# Shaping a Helical Minibinder Against Hypoxanthine Phosphoribosyltransferase

## The starting interface

The target is hypoxanthine phosphoribosyltransferase from Verrucomicrobiota, a purine-salvage enzyme; the sequence shown may be a single domain of it. The binder is a small helical protein of 70 residues. Nobody has made or assayed any binder described here: the structures are modelled, and every statement about binding is a prediction.

Target sequence: MLNDIERTLLHEQTILRRLDELGEQITRDYDGRDLTVIAVLNGSILFVADLMRRIQLPLRLDCISVSSYHGGTESTGTVTFDQTSLPDVSGRHVLILDDILDTGRTLHAIRLRLREEASALSVRICVLLRKAKVRSEDLDADYVGFDIGDEFVVGYGLDYREQYRNLPFIGVLKPGALTADAVCP

Starting binder sequence: GEESPLERARRIRAEWLSGRLRYAEIMAADFDLEELIEEGLKPSPNATPEQRRSIAFNNFISSPELLAEQ

A model of the two together, with the target as the first chain:
Amino acid sequence: MLNDIERTLLHEQTILRRLDELGEQITRDYDGRDLTVIAVLNGSILFVADLMRRIQLPLRLDCISVSSYHGGTESTGTVTFDQTSLPDVSGRHVLILDDILDTGRTLHAIRLRLREEASALSVRICVLLRKAKVRSEDLDADYVGFDIGDEFVVGYGLDYREQYRNLPFIGVLKPGALTADAVCP
Amino acid sequence: GEESPLERARRIRAEWLSGRLRYAEIMAADFDLEELIEEGLKPSPNATPEQRRSIAFNNFISSPELLAEQ
Repeated sequence: MLNDIERTLLHEQTILRRLDELGEQITRDYDGRDLTVIAVLNGSILFVADLMRRIQLPLRLDCISVSSYHGGTESTGTVTFDQTSLPDVSGRHVLILDDILDTGRTLHAIRLRLREEASALSVRICVLLRKAKVRSEDLDADYVGFDIGDEFVVGYGLDYREQYRNLPFIGVLKPGALTADAVCP
Repeated sequence: GEESPLERARRIRAEWLSGRLRYAEIMAADFDLEELIEEGLKPSPNATPEQRRSIAFNNFISSPELLAEQ
């Protein structure tokens, strides 16, 4: 597993220090509000576990699991939710936590449904990683851990074929560990 | 001045990790991130100038030269 890592991009200490800062900011921004954190699983599991314990407010936690399957290799703009009902966030302030902002398709779909179907008072987005690329949606995050380049990253909850999630850091995967069609998101 | 890019990076990382600096202060600071990029970082061709600064710092603070000196 470690032999597949070209280099460490973000060490655990680096990640956690940034989460201290984000947690402080979120605590200030939501003081006096009913905060509900929505984790986008499975990739955000470590991120949410570490960040939410740094948010010094009463909060509710729920999760959403989605897939972009459409019968091919490329998304058609349809996001399939793996659950039968949305979290109950009516009248609440929602903060979505996700591991990486790439095209924005998943986050756009989640935000749209939370606003339209679940009647949230507000919906903001916090991502651990933001890719430096042109997005297919006009969507950006309200809180960003780190901007990253075009590297294919794994660890700290991020996987490749269900491997590497349990690495305590974010690393760049060696080209030899990738398939030819998985070099970019 | 006389401080090498690597020495500067080590100092900035130590100050950030200790809580003496904040990420936003580093992104706004008037120091030469382009020297950090020369330490073997992989800049994205699609990155905005702001994103390049953030990426350069993130890559630099975790670079092997800072952490795994042979």

The starting design lies across a target helix running from Thr14 to Glu24, the neighbouring strand residues Leu9 and Leu10, and two loops, one around Ala132 and one around Phe146 to Ile148. From the binder's helix 1, Trp16 covers target residues Thr14, Arg17, Arg18 and Phe146. Arg22 forms a salt bridge with target Glu24, and Tyr23 rests on target Arg18. Helix 3 supplies the other half of the contact. Its Gln51, Ser54 and Ile55 line up along target Asp147, while the side chain of Asn58 hydrogen-bonds to the backbone of that same aspartate. This design is the first reference, and each variant below is compared with the reference current at that point.

## Helix 2, the Ala132 loop and the His11 corner

The first variant is Y23F + N46K + N59P. In the reference, Tyr23 on helix 2 packs against target Arg18 and its backbone hydrogen-bonds to target Glu21. Asn46, in a loop, lies lightly against target Ala132 and Lys133, and Asn59, on helix 3, grazes target Leu9. There is reason to expect that Y23F + N46K + N59P makes binding to the target weaker, and the reference stays. The model gives no trustworthy placement for the new side chains, so contacts cannot explain the result. Proline fits poorly within a helix, which may contribute, but the edits are not separated.

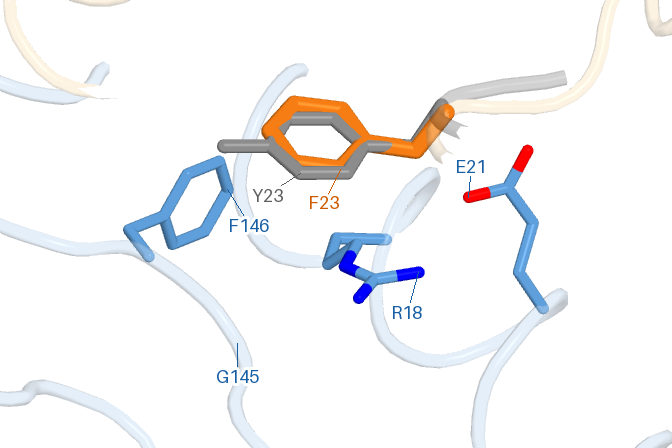
Close-up of Y23F, with the old side chain gray, the new one orange and target residues Arg18, Glu21, Gly145 and Phe146 blue. These views use one predicted model apiece and draw its polar contacts as dashes; the discussion ignores those that don't recur across predictions.

The next variant is A24S, on helix 2, where Ala24 has no lasting contact with the target. It is through A24S that the binder is modified, and its predicted affinity for the target holds steady; the reference is unchanged. Ser24 touches target Glu21 only lightly, and the backbone hydrogen bond from the binder's Leu21 to target Arg17 disappears. So slight a new contact probably adds little.

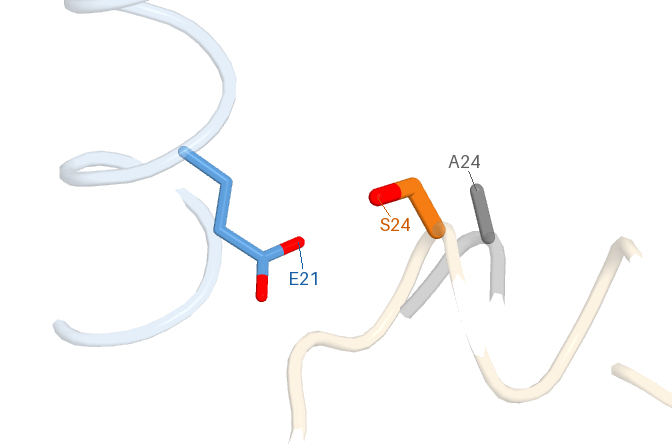
Close-up of A24S beside target residue Glu21.

L67Y alters helix 4, where Leu67 packs against target His11. Against the target, the L67Y variant is predicted to perform on par with the reference, which is kept. Tyr67 has no stable contact with the target, so the leucine's hold on His11 probably matters little here.

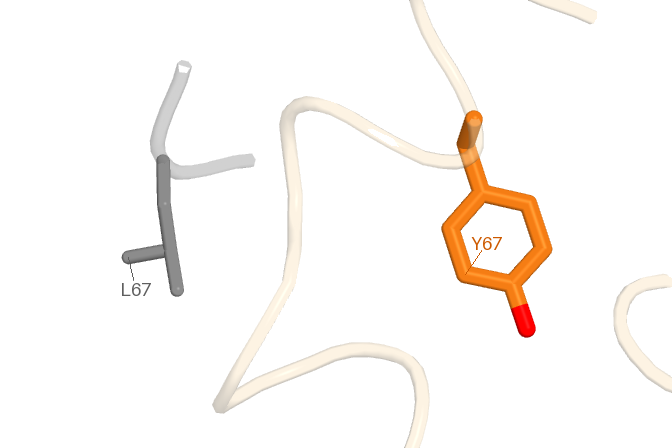
Close-up of L67Y, with the old binder laid onto the new pose; no target residue is close enough to be drawn.

N46S returns to the loop where Asn46 lies lightly against target Ala132 and Lys133. Model output for N46S is unaltered predicted binding to the target, and the reference remains in place. Ser46 keeps the same light contacts, as might be expected when one small polar residue replaces another.

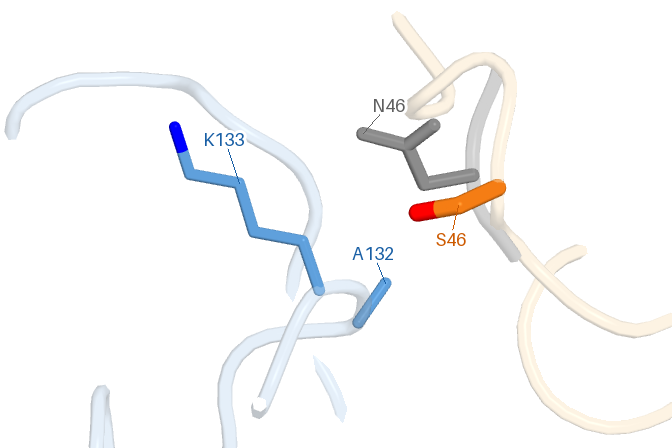
Close-up of N46S beside target residues Ala132 and Lys133.

## Position 16 and the loop at position 41

The next variant is W16Y + L41H + L67R. Trp16 packs on target Thr14, Arg17, Arg18 and Phe146, hydrogen-bonds to Glu21, and uses its backbone to hydrogen-bond to Arg17. Leu41, in a loop, has no steady contact, and Leu67 packs on target His11. Against the target, W16Y + L41H + L67R makes for a better binder by prediction, and it becomes the reference. The side chain of Tyr16 now hydrogen-bonds to the backbones of target Thr14 and Arg18 while packing on Thr14 and Arg17. His41 packs on target Arg7, and Arg67 has no lasting contact. Elsewhere, Arg22 gains packing on target Glu21 and Phe57 on target Phe146, while hydrogen bonds from Leu21, Ser44 and Ser62 are lost. Tyrosine's pairing of an aromatic ring with a hydroxyl may suit this mixed surface, though the gain belongs to the three edits together.

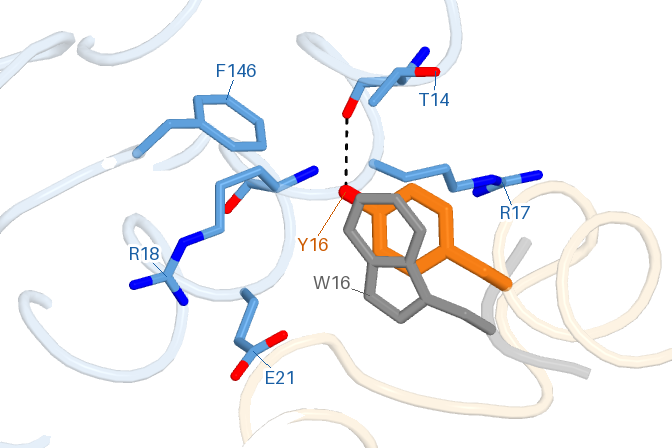
Close-up of W16Y among target residues Thr14, Arg17, Arg18, Glu21 and Phe146.

The following variant is A24S + H41Q + S62A. In the new reference, the backbone of Ala24 hydrogen-bonds to target Glu21, His41 packs on target Arg7, and Ser62, on helix 3, brushes target Thr8, Leu9 and His11. For A24S + H41Q + S62A, predicted binding improves over the reference, and the variant is carried forward. Gln41 packs on target Leu9, Ile148 and Gly149, and its side chain hydrogen-bonds to the Gly149 backbone and to Glu151. Ser24 keeps the backbone bond to Glu21 and adds another hydrogen bond to that residue, while Ala62 preserves the light contacts of the old serine. Leu21 regains its backbone bond to target Arg17, but Tyr16 loses its contacts with Thr14 and its hydrogen bond to the Arg18 backbone. Glutamine's polar, flexible side chain plausibly helps at position 41, although no single edit can be credited.

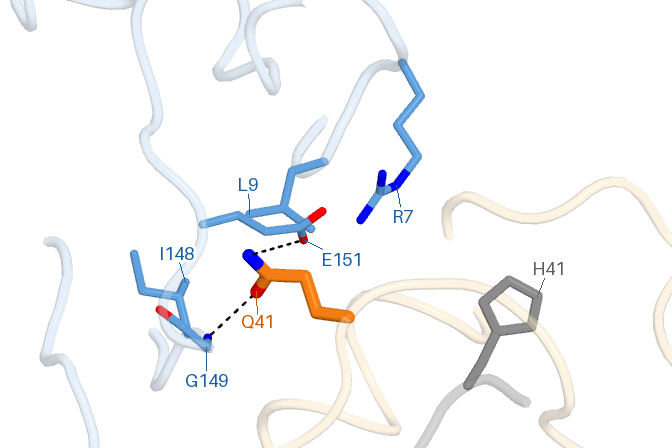
Close-up of H41Q, with the old binder laid onto the new pose, beside target residues Arg7, Leu9, Ile148, Gly149 and Glu151.

## Helix 3 against the Asp147 loop

Y23H + S54A + I55K changes helix 2 and helix 3 together. Tyr23 packs on target Arg18 and Phe146, with its backbone bonded to Glu21. Ser54 packs on target Asp147 and its side chain hydrogen-bonds to that residue's backbone, while Ile55 packs on Asp147 and Ile148. There is reason to expect that Y23H + S54A + I55K makes binding to the target much weaker, so the reference stands. No reliable pose emerges for the new side chains. Alanine cannot replace serine's side-chain hydrogen bond, which may be part of the loss, but the edits cannot be told apart.

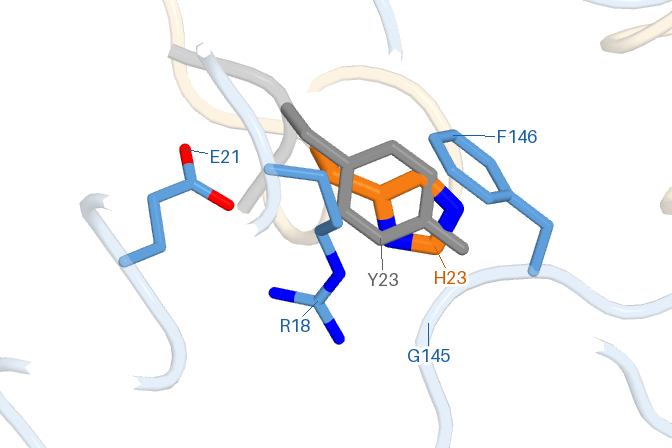
Close-up of Y23H beside target residues Arg18, Glu21, Gly145 and Phe146.

L17R + R22F + I55T spans helix 1, the loop after it and helix 3. The binder's Leu17 lightly meets target Arg17. Its Arg22 packs on target Glu21 and forms a salt bridge with Glu24, and Ile55 packs on target Asp147 and Ile148. It is through L17R + R22F + I55T that the binder is modified, and its predicted affinity for the target falls sharply; the reference is retained. The new residues have no dependable placement. Phenylalanine carries no charge to pair with Glu24, which is one likely cost among several possible ones.

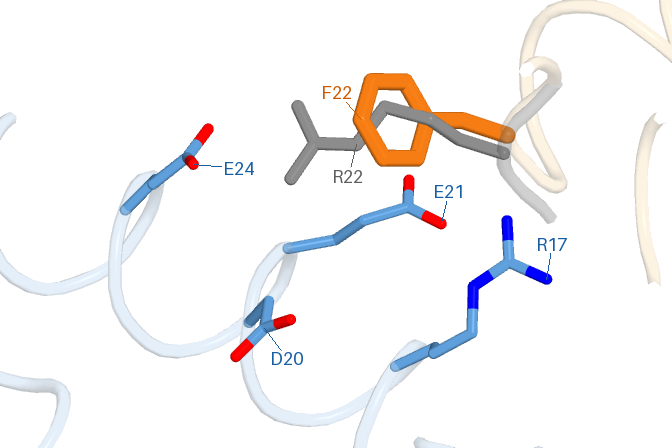
Close-up of R22F, with the variant laid onto the earlier design's pose, beside target residues Arg17, Asp20, Glu21 and Glu24.

N58F is a single edit on helix 3. Asn58 packs on target Leu10, and its side chain hydrogen-bonds to the backbone of Asp147. Against the target, the N58F variant is predicted to perform far worse than the reference, which is kept. The modelled position of Phe58 is too uncertain to read contacts from. A phenylalanine side chain cannot make asparagine's hydrogen bond, and that may account for much of the loss.

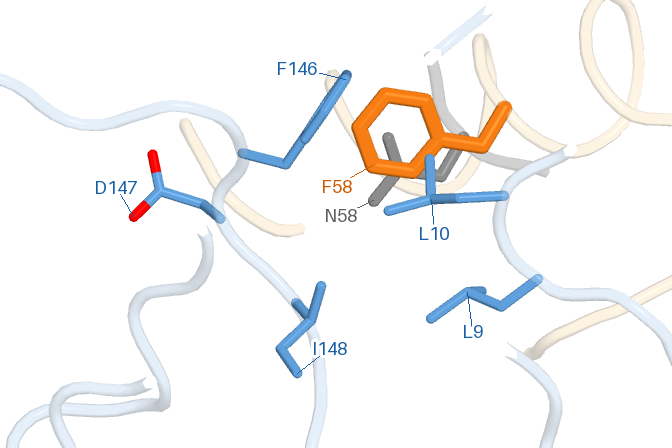
Close-up of N58F beside target residues Leu9, Leu10, Phe146, Asp147 and Ile148.

## Helix 1 over Arg17, and position 58

Y16H replaces the tyrosine on helix 1, which packs on target Arg17 and hydrogen-bonds to it through its backbone. Model output for Y16H is impaired predicted binding to the target, and the reference holds. His16 keeps the backbone bond and gains a hydrogen bond to target Thr14, but no longer packs on Arg17. Nearby, the backbone of Leu17 now bonds to target Arg17 in place of that of Leu21, and Arg22 adds a salt bridge with target Glu21. Histidine's smaller ring may cover the arginine less well, a loss the added polar contacts do not seem to repay.

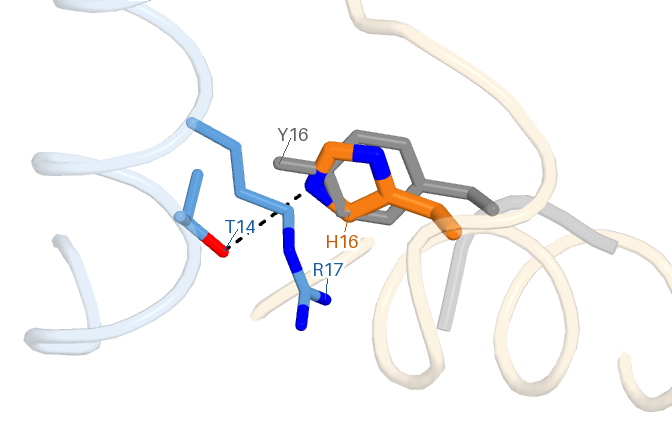
Close-up of Y16H beside target residues Thr14 and Arg17.

N58M revisits helix 3, where Asn58 packs on target Leu10 and hydrogen-bonds through its side chain to the Asp147 backbone. Against the target, N58M makes for a much worse binder by prediction, and the reference does not change. Met58 packs widely, on target Leu9, Leu10, Phe146 and Ile148. Tyr16 regains its contacts with Thr14 and its bond to the Arg18 backbone, but backbone bonds from Tyr16 and Leu21 to target Arg17 are lost, as is Gln41's bond to Glu151. Greasy contact apparently does not make up for asparagine's missing hydrogen bond.

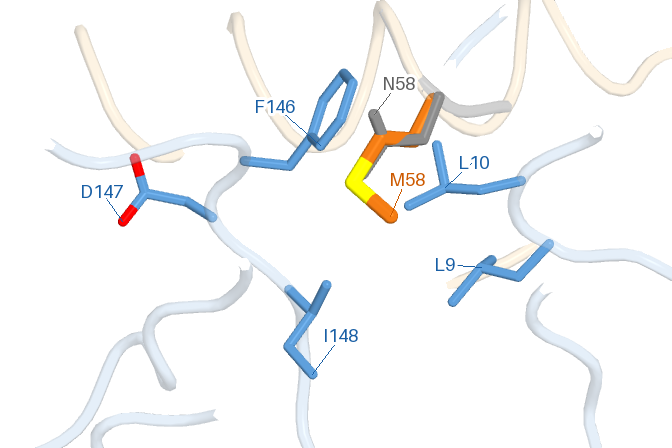
Close-up of N58M beside target residues Leu9, Leu10, Phe146, Asp147 and Ile148.

L17F enlarges a helix 1 residue that only lightly meets target Arg17. For L17F, predicted binding holds steady versus the reference, which is not replaced. Phe17 packs on target Gln13, while Gln41 loses its packing on Gly149. The position probably lies far enough toward the edge to tolerate a larger hydrophobic residue.

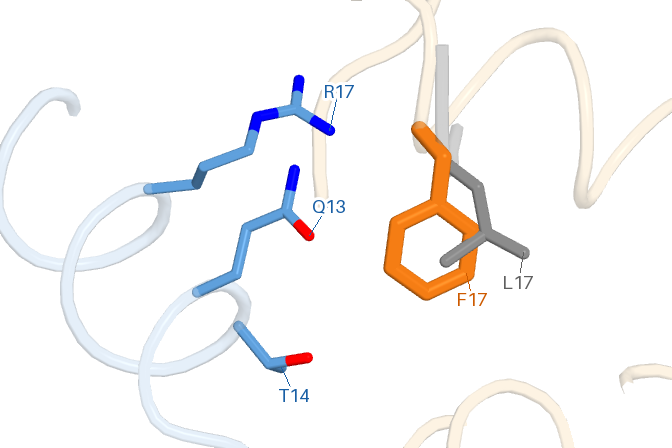
Close-up of L17F beside target residues Gln13, Thr14 and Arg17.

## Position 54, position 60 and the binder's loops

S24A + E38A + S54Q touches helix 2, a loop and helix 3. Ser24 hydrogen-bonds to target Glu21, partly through its backbone. Glu38 has no steady contact, and Ser54 packs on target Asp147 while its side chain hydrogen-bonds to that residue's backbone. There is reason to expect that S24A + E38A + S54Q makes binding to the target far weaker, and the reference is kept. The model is unsure where the new side chains go. Glutamine is considerably larger than serine and may crowd the contact with Asp147, but the combination hides each edit's share.

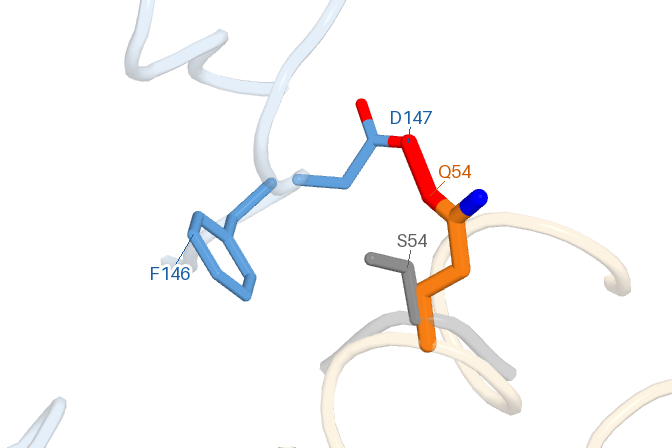
Close-up of S54Q beside target residues Phe146 and Asp147.

F60L changes a helix 3 residue that has no steady contact with the target. It is through F60L that the binder is modified, and its predicted affinity for the target rises; this variant becomes the reference. Leu60 has no steady contact with the target either, so the interface does not explain the gain.

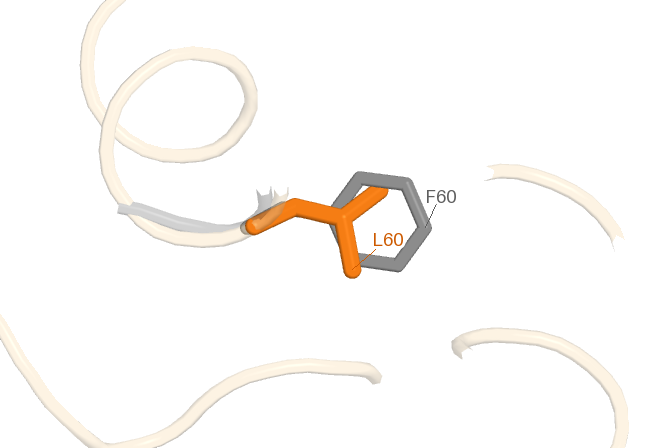
Close-up of F60L; no target residue is close enough to be drawn.

L21Q + Q41V + N46Q alters several loop positions. Leu21 now lacks a steady contact. Gln41 packs on target Leu9 and Gly149, and its side chain hydrogen-bonds to the Gly149 backbone and to Glu151. Asn46 hydrogen-bonds through its side chain to the Ala132 backbone. Against the target, the L21Q + Q41V + N46Q variant is predicted to perform worse than the reference, which stays in place. Gln21 finds no lasting contact, Val41 packs only on target Glu151, and Gln46 lightly meets Lys133, although Gln51 gains a hydrogen bond to the Ala132 backbone. Valine's side chain cannot hydrogen-bond as glutamine's does, a plausible part of the loss.

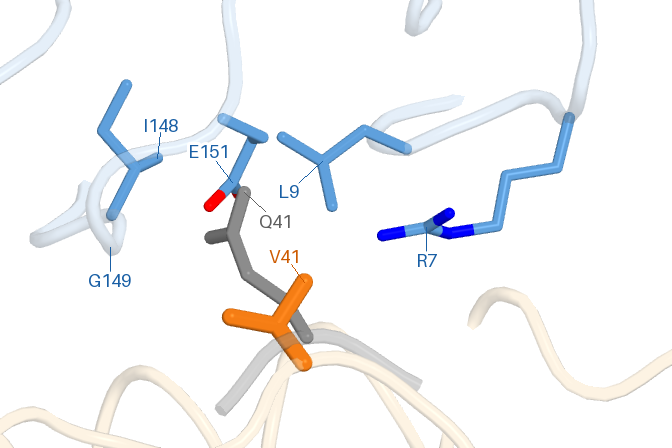
Close-up of Q41V beside target residues Arg7, Leu9, Ile148, Gly149 and Glu151.

## The final design

The best design overall is the F60L variant, which differs from the start by W16Y, A24S, L41Q, F60L, S62A and L67R. Its predicted binding is far better than that of the starting design.

Final binder sequence: GEESPLERARRIRAEYLSGRLRYSEIMAADFDLEELIEEGQKPSPNATPEQRRSIAFNNLIASPELRAEQ

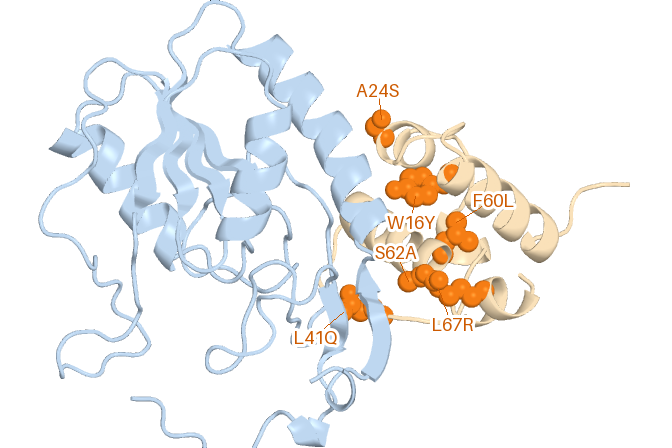
The whole final complex, with the target pale blue, the binder pale orange and the side chains that differ from the start shown as orange spheres.

## What this target asks of a binder

The clearest lesson concerns position 58. The predictions favor asparagine there, hydrogen-bonded to the backbone of target Asp147; phenylalanine and methionine, each tried alone, both bring a large predicted loss. Hydrophobic bulk at this spot is best avoided.

Next to it, the predictions favor keeping Ser54 and Ile55, a small hydroxyl residue against Asp147 and a hydrophobic one against Ile148. Every replacement came with other edits, so this advice is less certain. The same caution applies to Tyr23 against Arg18 and Phe146, and to Arg22, whose positive charge suits Glu21 and Glu24.

Over target Arg17, tyrosine at position 16 is favored over histidine in a direct comparison, and over tryptophan only as part of a group. At position 41, a polar side chain able to reach Gly149 and Glu151 looks preferable to histidine or valine, again from grouped edits. Serine at position 24 is neutral alone in the starting design, though it belongs to a later group that improves the prediction.

Other places are more forgiving. Phenylalanine at position 17 is neutral, as are serine at position 46 and tyrosine at position 67 in the starting design. Leucine at position 60 is favored even though it does not touch the target, a reminder that a residue away from the interface can still matter to the prediction.